The starting design is a 63-residue minibinder of three helices, modelled against the tRNA methyltransferase TrmO from Pseudomonadota, where it sits on a surface made mostly of loops.

Starting binder: SNMTKEERAEFLDRLFDAAVEVKKATGSEEAILAVVDRLDANGFGNATQQLFLRRLKENGILQ

Target: MQEATIRFIGHISTPYITLKDCPHQPQPDAERSLITLDDAYLPALKGIEKLRYLHVLYWFDQSARDVLQRIPPKDPNAGSRGVFALRSPVRPNPIAVSVVELFDVNGNQLTISSLDCLNGTPLVDIKAYVDQLAAHQNPQQRTACPFHSKGTR

The binder's third helix fills the middle of the interface. Its N46 and A47 hydrogen-bond through their backbone to target D116, while its Q50 and L51 lie against target L118. The first helix rests L12 on target L19, and the second pairs D37 with target R70 in a salt bridge.

All structures and outcomes here are computed predictions, not measurements, and real binding may differ. Each step makes one or more swaps in the parent, the best binder so far, and only an improvement is carried forward.

Q: With L53F in the third helix, does the binder attach better than before?

A: Yes, it is predicted to attach better. Leucine meets only target Q62, whereas phenylalanine also reaches target A64 and V90. The broader ring probably buries nonpolar surface that leucine leaves open. This design becomes the parent.

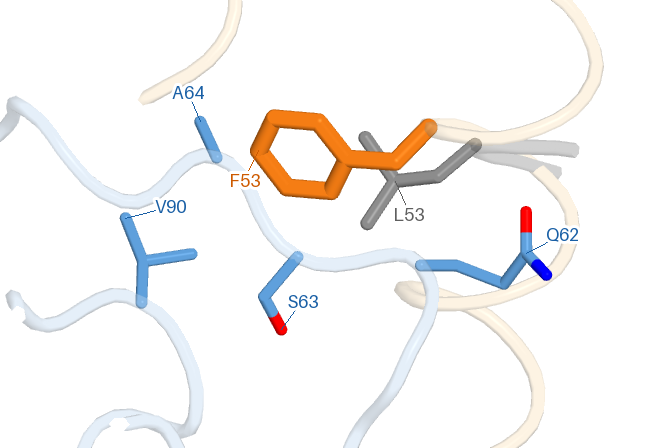
L53F beside target Q62, A64 and V90, with the old side chain gray, the new one orange and target residues blue. Throughout, dashed lines are the polar contacts of just the one model drawn; the description keeps to bonds found in a majority of the models.

Q: Is complex formation favoured or disfavoured by K5R, D40Q, N42E and F44Y together?

A: Strongly favoured, in the prediction. Lysine 5 only grazes target K20, but arginine lies against K20 and P23 and hydrogen-bonds to the D21 backbone, plausibly anchoring the first helix. Binder position 40 trades a salt bridge with target R70 for a hydrogen bond, while 42 and 44 keep their contacts with target H24. This step alone cannot divide the credit, and all four swaps enter the parent.

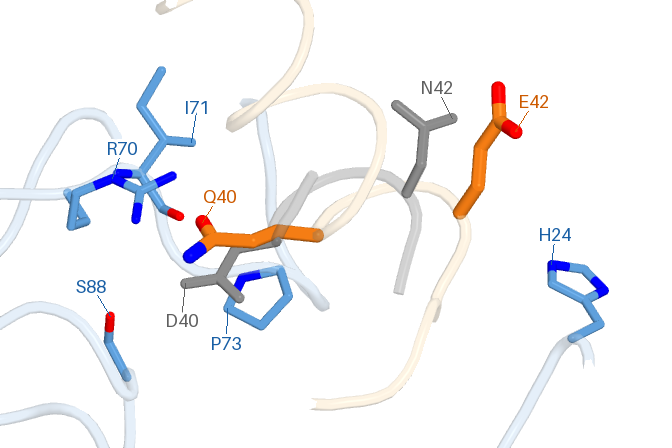
D40Q and N42E with target H24, R70 and P73.

Q: Do R5V, E42R, T48I and Q49I help or harm binding?

A: They harm predicted binding. The new isoleucines touch target C22 and P89, but valine loses arginine's hold on target D21 and P23, and binder Q50 loses its hydrogen bonds to target Q62 and S63. The added nonpolar contact seems not to repay those losses, so the parent stays.

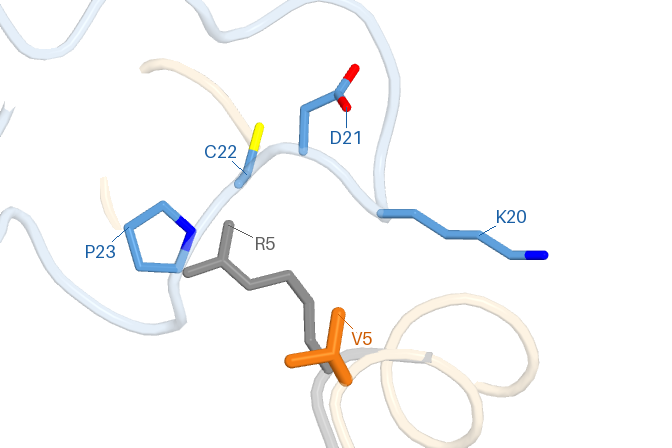
R5V beside target K20, D21 and P23.

Q: Is the combination R5K, Q40H, Y44E and Q49Y neutral for binding?

A: No, it is predicted to be very detrimental. Neither K5 nor Y49 of the binder finds a lasting partner, and H40 lacks glutamine's hydrogen bond to target R70. Binder E44 gains a hydrogen bond to target H24, evidently too little to rescue the set.

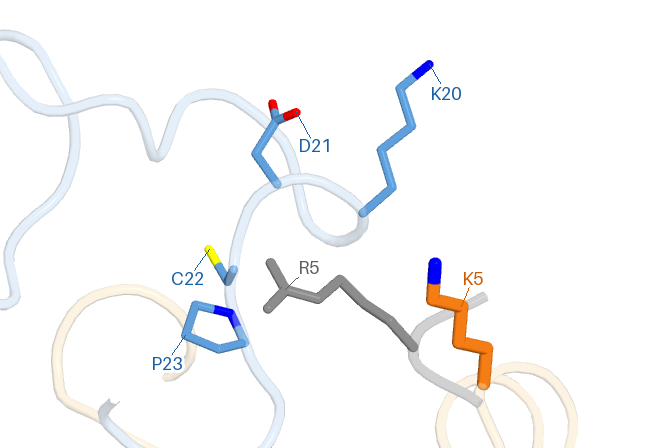
R5K with target K20 through P23.

Q: After R8Y in the first helix, does the binder attach better?

A: No, it is expected to attach less well. Both side chains lean on target H24, so the contacts leave the decline unexplained. Arginine's charge or flexibility may matter.

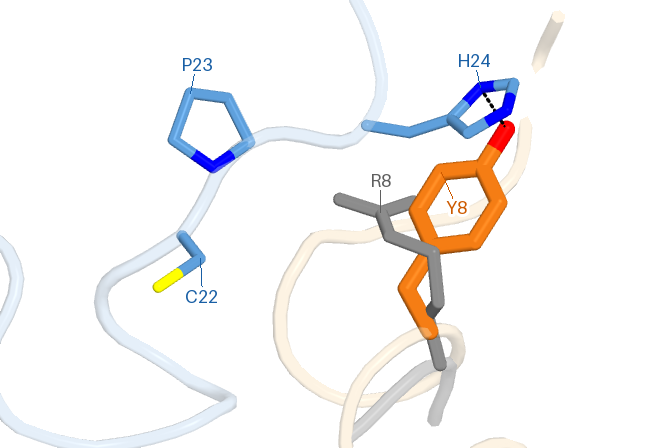
R8Y next to target C22, P23 and H24.

Q: Does E42N, at the end of the second helix, favour or disfavour the complex?

A: It strongly disfavours the modelled complex. Either residue hydrogen-bonds to target H24 through its backbone, yet with asparagine, binder R5 lets go of target K20, D21 and P23. Glutamate may help position the first helix indirectly. Because this step undoes just one earlier swap, it shows that E42 matters in the parent.

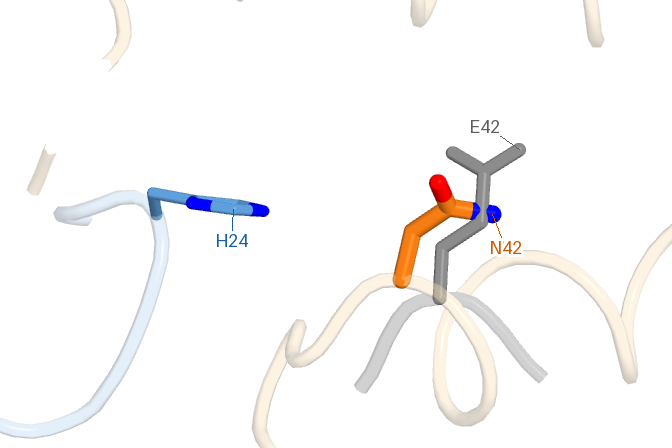
E42N beside target H24.

Q: Plainly, does Q40S help or harm?

A: Neither, really: predicted binding is about the same. Glutamine hydrogen-bonds to target R70 and touches P73, while serine bonds to the target backbone at I71 and, through its own backbone, at K74. One polar arrangement apparently substitutes for another. The parent keeps Q40.

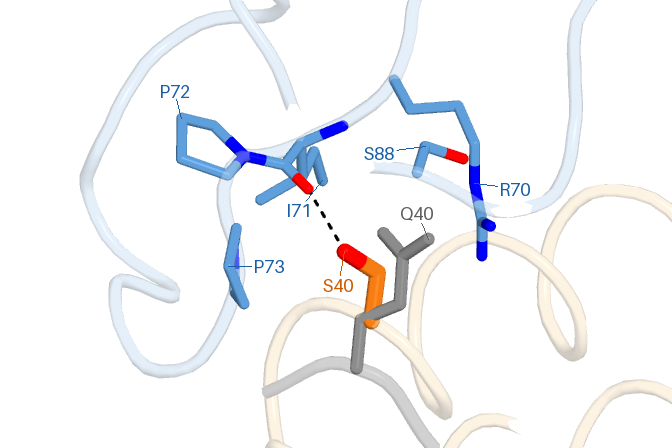
Q40S with target R70, I71 and P73.

Q: Is Q40Y, at the same position, a neutral change?

A: No, it is computed to be highly detrimental. Tyrosine spreads over target R70, I71, P73, L86 and S88, but the hydrogen bond to R70 disappears, and binder R5 and A9 lose contacts. Its bulk may shift the whole binder, so more contact in one place need not mean a better interface.

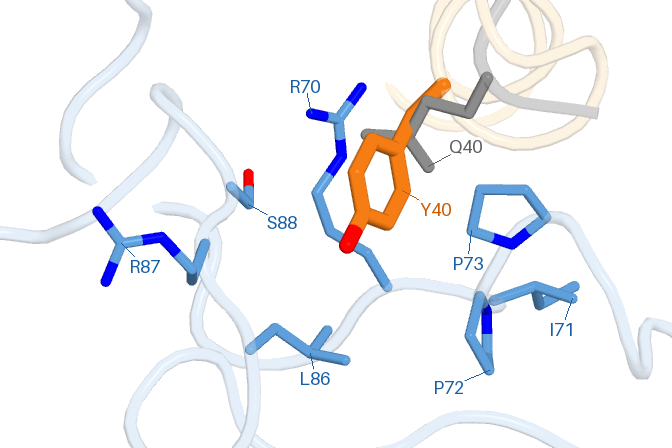
Q40Y among target R70, I71, P73, L86 and S88.

Q: Does the binder attach better with R8P, L51M, R54A and K57A?

A: No, predicted attachment is far weaker. Methionine keeps leucine's neighbours, target T18, L19 and L118. The alanines, however, scarcely reach target Q62, and lysine's hydrogen bond to the target D61 backbone is gone. Proline gives up target H24 and may also distort the first helix. Any of these could contribute.

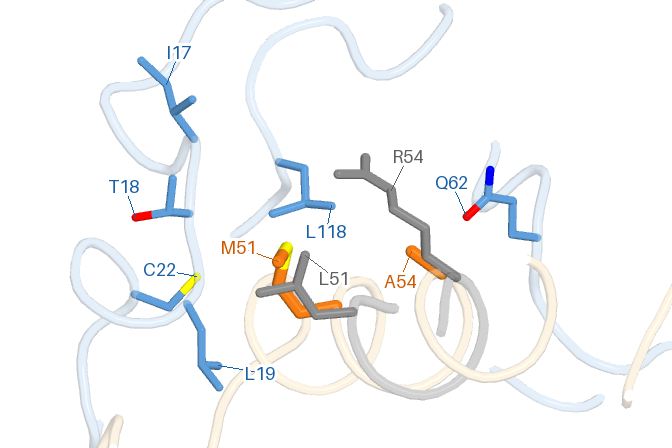
L51M and R54A with target T18, L19, Q62 and L118.

Q: Is complex formation favoured by V36Y, Q40D, Y44E and K57R?

A: It is heavily disfavoured in the model. Binder Y36 hardly meets the target, but D40 forms a salt bridge with target R70, E44 hydrogen-bonds to target H24, and R57 bonds to the target backbone at Q62 and S63 instead of D61. Meanwhile binder R5 loses its grip. New polar pairs must repay the cost of shedding water, and these may not.

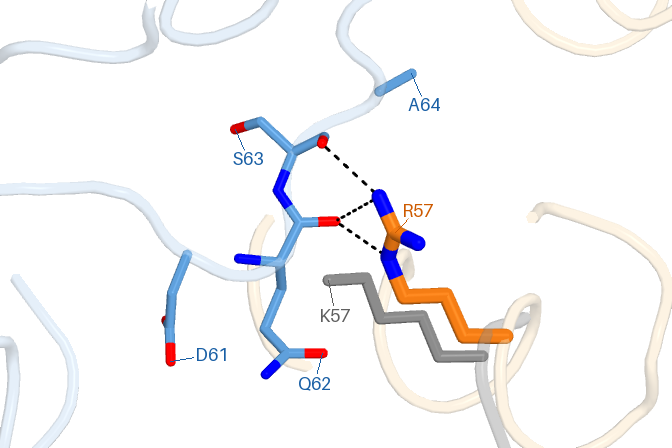
K57R alongside target D61, Q62 and S63.

Q: Does A47V in the third helix help or harm binding?

A: It harms predicted binding greatly. Alanine nestles against target Y16 and C117, with its backbone hydrogen-bonded to D116. Valine touches more, including target C22 and L118, but loses that bond. The likely reading is a tight site, where a branched side chain holds the backbone away.

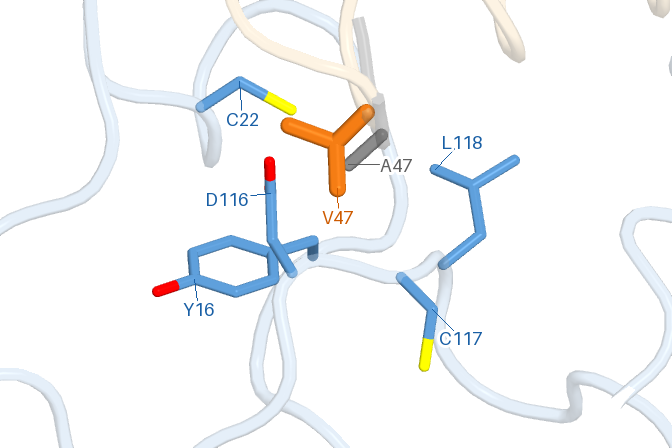
A47V among target Y16, C22, D116, C117 and L118.

Q: Taken together, are R8K, L12P, Q40M and L51S neutral?

A: No, the predicted cost is large. Serine hydrogen-bonds to the target L19 backbone but abandons leucine's contacts with T18 and L118, and methionine lacks glutamine's bond to target R70. Binder K8 and P12 keep their partners while R5 disengages. Lost nonpolar burial and a proline within a helix are both plausible causes.

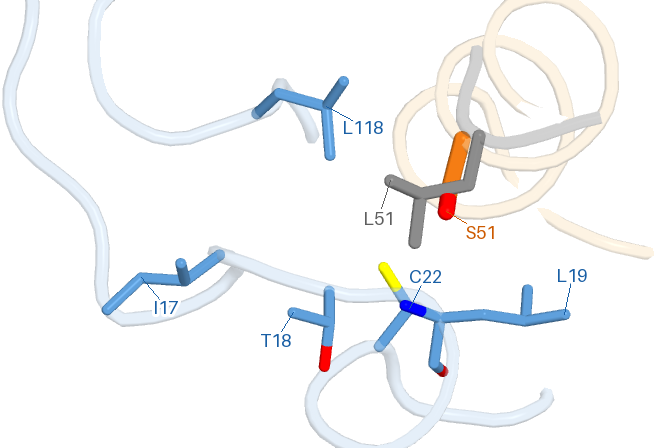
L51S with target T18, L19 and L118.

Q: With V36E, E42T, A47Y and R54S, is attachment any better?

A: No, it is predicted to be much worse. The model cannot place this binder reliably, so there are no new contacts to read. Tyrosine may overfill alanine's site by target Y16 and C117, and binder E42 is also lost, but these are inferences from earlier steps.

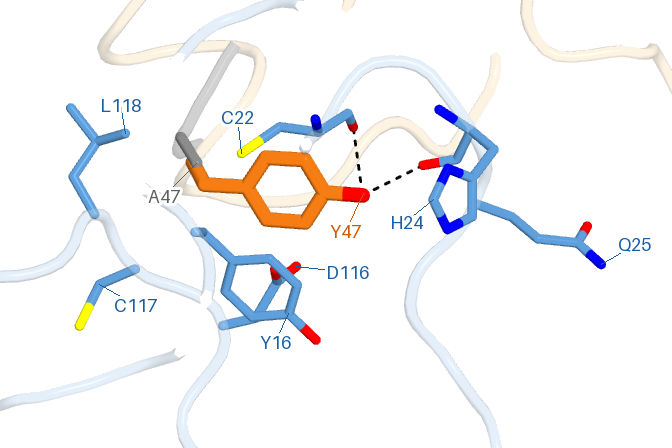
A47Y with target Y16, D116 and C117.

Q: Do R8L, F11E, Q40D and Y44E favour or disfavour the complex?

A: They disfavour the computed complex sharply. Binder L8 still touches target H24, E44 replaces the ring's contact there with a hydrogen bond, and D40 pairs with target R70. Binder position 11 stays off the interface. These contacts explain little, though every swap makes the binder more negative, and losing F11 might weaken its fold.

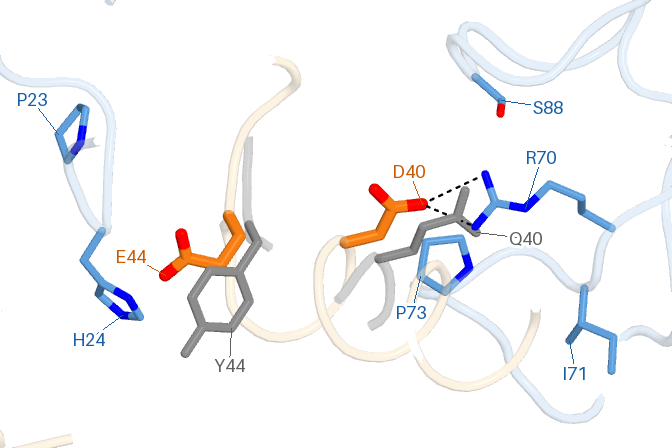
Q40D and Y44E with target H24, R70 and P73.

Q: Is F53M a help or a harm?

A: A large harm to predicted binding. Methionine retains target S63 and V90 but loses Q62, and binder R5 and A9 shed contacts farther away. Since phenylalanine also outperforms leucine, a flat, rigid ring seems to suit this patch better than an aliphatic chain.

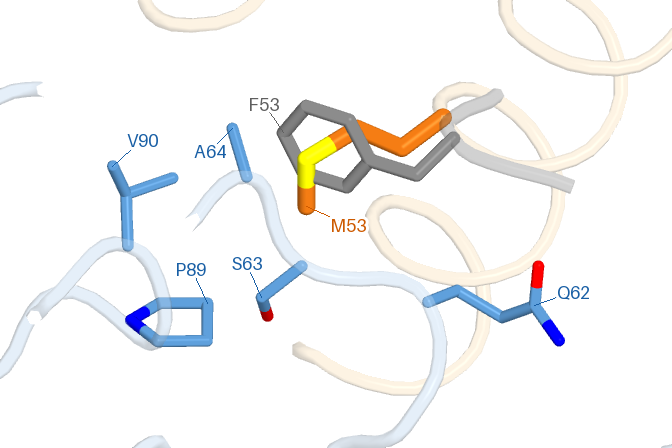
F53M beside target Q62, S63 and V90.

Q: Is the set R5Y, D13E, N46L and R54E neutral as far as binding goes?

A: No, it is expected to be very detrimental. Binder Y5 touches target L19 and K20 but lacks arginine's bond to D21, and binder A9 and F16 leave target L19. Leucine adds contact with target Y58 and P89, binder E54 still meets target Q62, and E13 has no stable partner. A loosened first helix may contribute, but no single swap can be blamed.

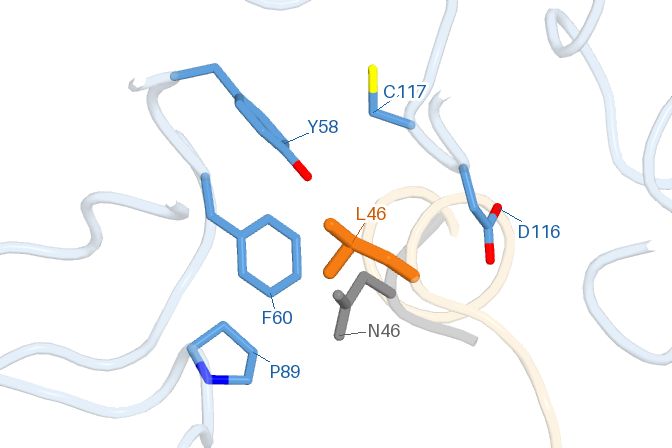
N46L among target Y58, F60, P89 and D116.

Q: Does G43L, in the loop before the third helix, make the binder attach better?

A: No, it attaches far less well in the prediction. Glycine only brushes target H24, Q25 and P26. Leucine settles against H24, but contacts along the binder's first helix rearrange, with R5 losing target D21 and P23. Glycine may allow a turn or a close approach that leucine cannot.

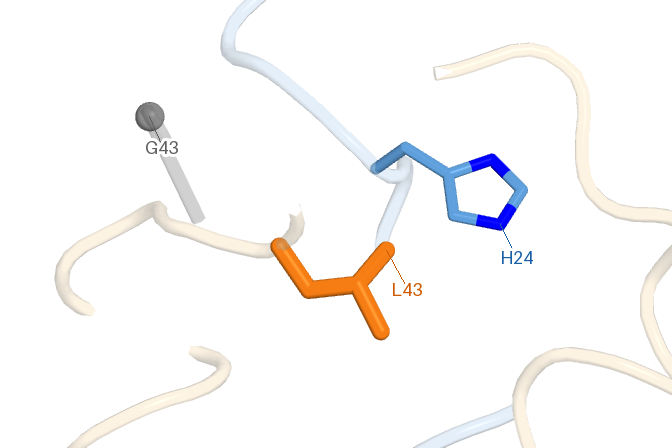
G43L near target H24, with the old binder laid onto the new pose.

Q: Is complex formation favoured or disfavoured by N46F?

A: Strongly disfavoured, by prediction. Phenylalanine keeps the contact with target F60 and the backbone hydrogen bond to D116, but rests against P89 in place of D116. Binder R5 and A9 again lose contacts. A compact polar side chain probably fits better beside the target's aspartate.

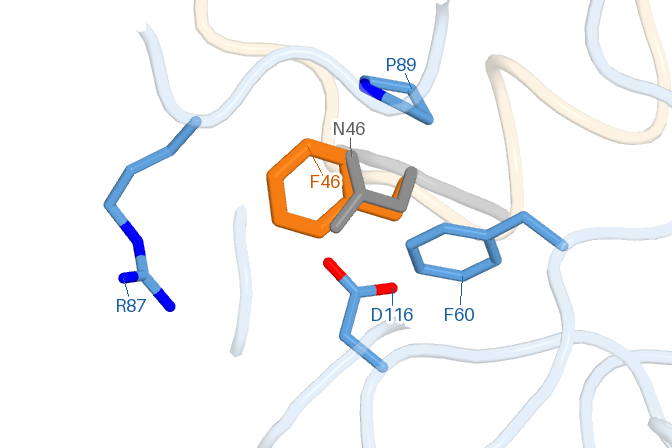
N46F with target F60, P89 and D116.

The best design overall comes from the second step. It carries K5R, D40Q, N42E, F44Y and L53F, has a confidently modelled interface, and is predicted to bind far better than the start.

Final binder: SNMTREERAEFLDRLFDAAVEVKKATGSEEAILAVVDRLQAEGYGNATQQLFFRRLKENGILQ

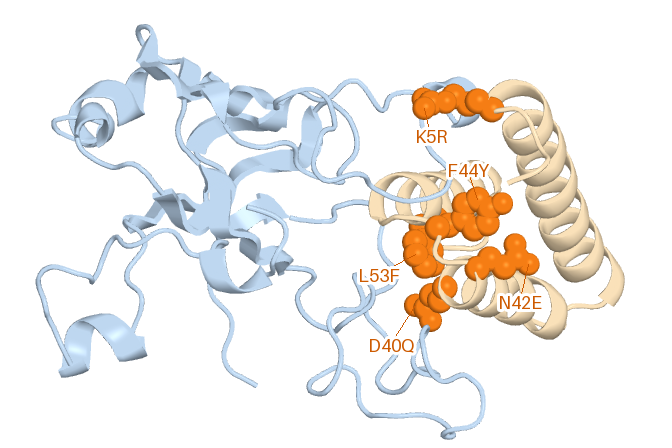
The final complex, with the target pale blue, the binder pale orange and side chains that differ from the start as orange spheres.

What, then, does this target want? In the binder's third helix, the predictions favour compact, polar N46 and tiny A47 beside target D116, and an aromatic F53 over target Q62, S63 and V90. The best model also uses binder Q50 and K57 for hydrogen bonds and nonpolar L51 against target L19 and L118, although no single swap tests them.

On the flanks, the predictions favour binder R8, E42 and G43 near target H24, and a modest, uncharged hydrogen-bonding residue at 40, glutamine or serine, by the target's R70 loop. Binder R5 and Y44 belong to the preferred combination, though neither is varied alone. They argue against extra bulk at binder positions 40, 43, 46 and 47 and, less directly, against prolines in the first helix. Above all, they discourage gaining a local contact at the expense of the first helix's hold on target L19 through P23.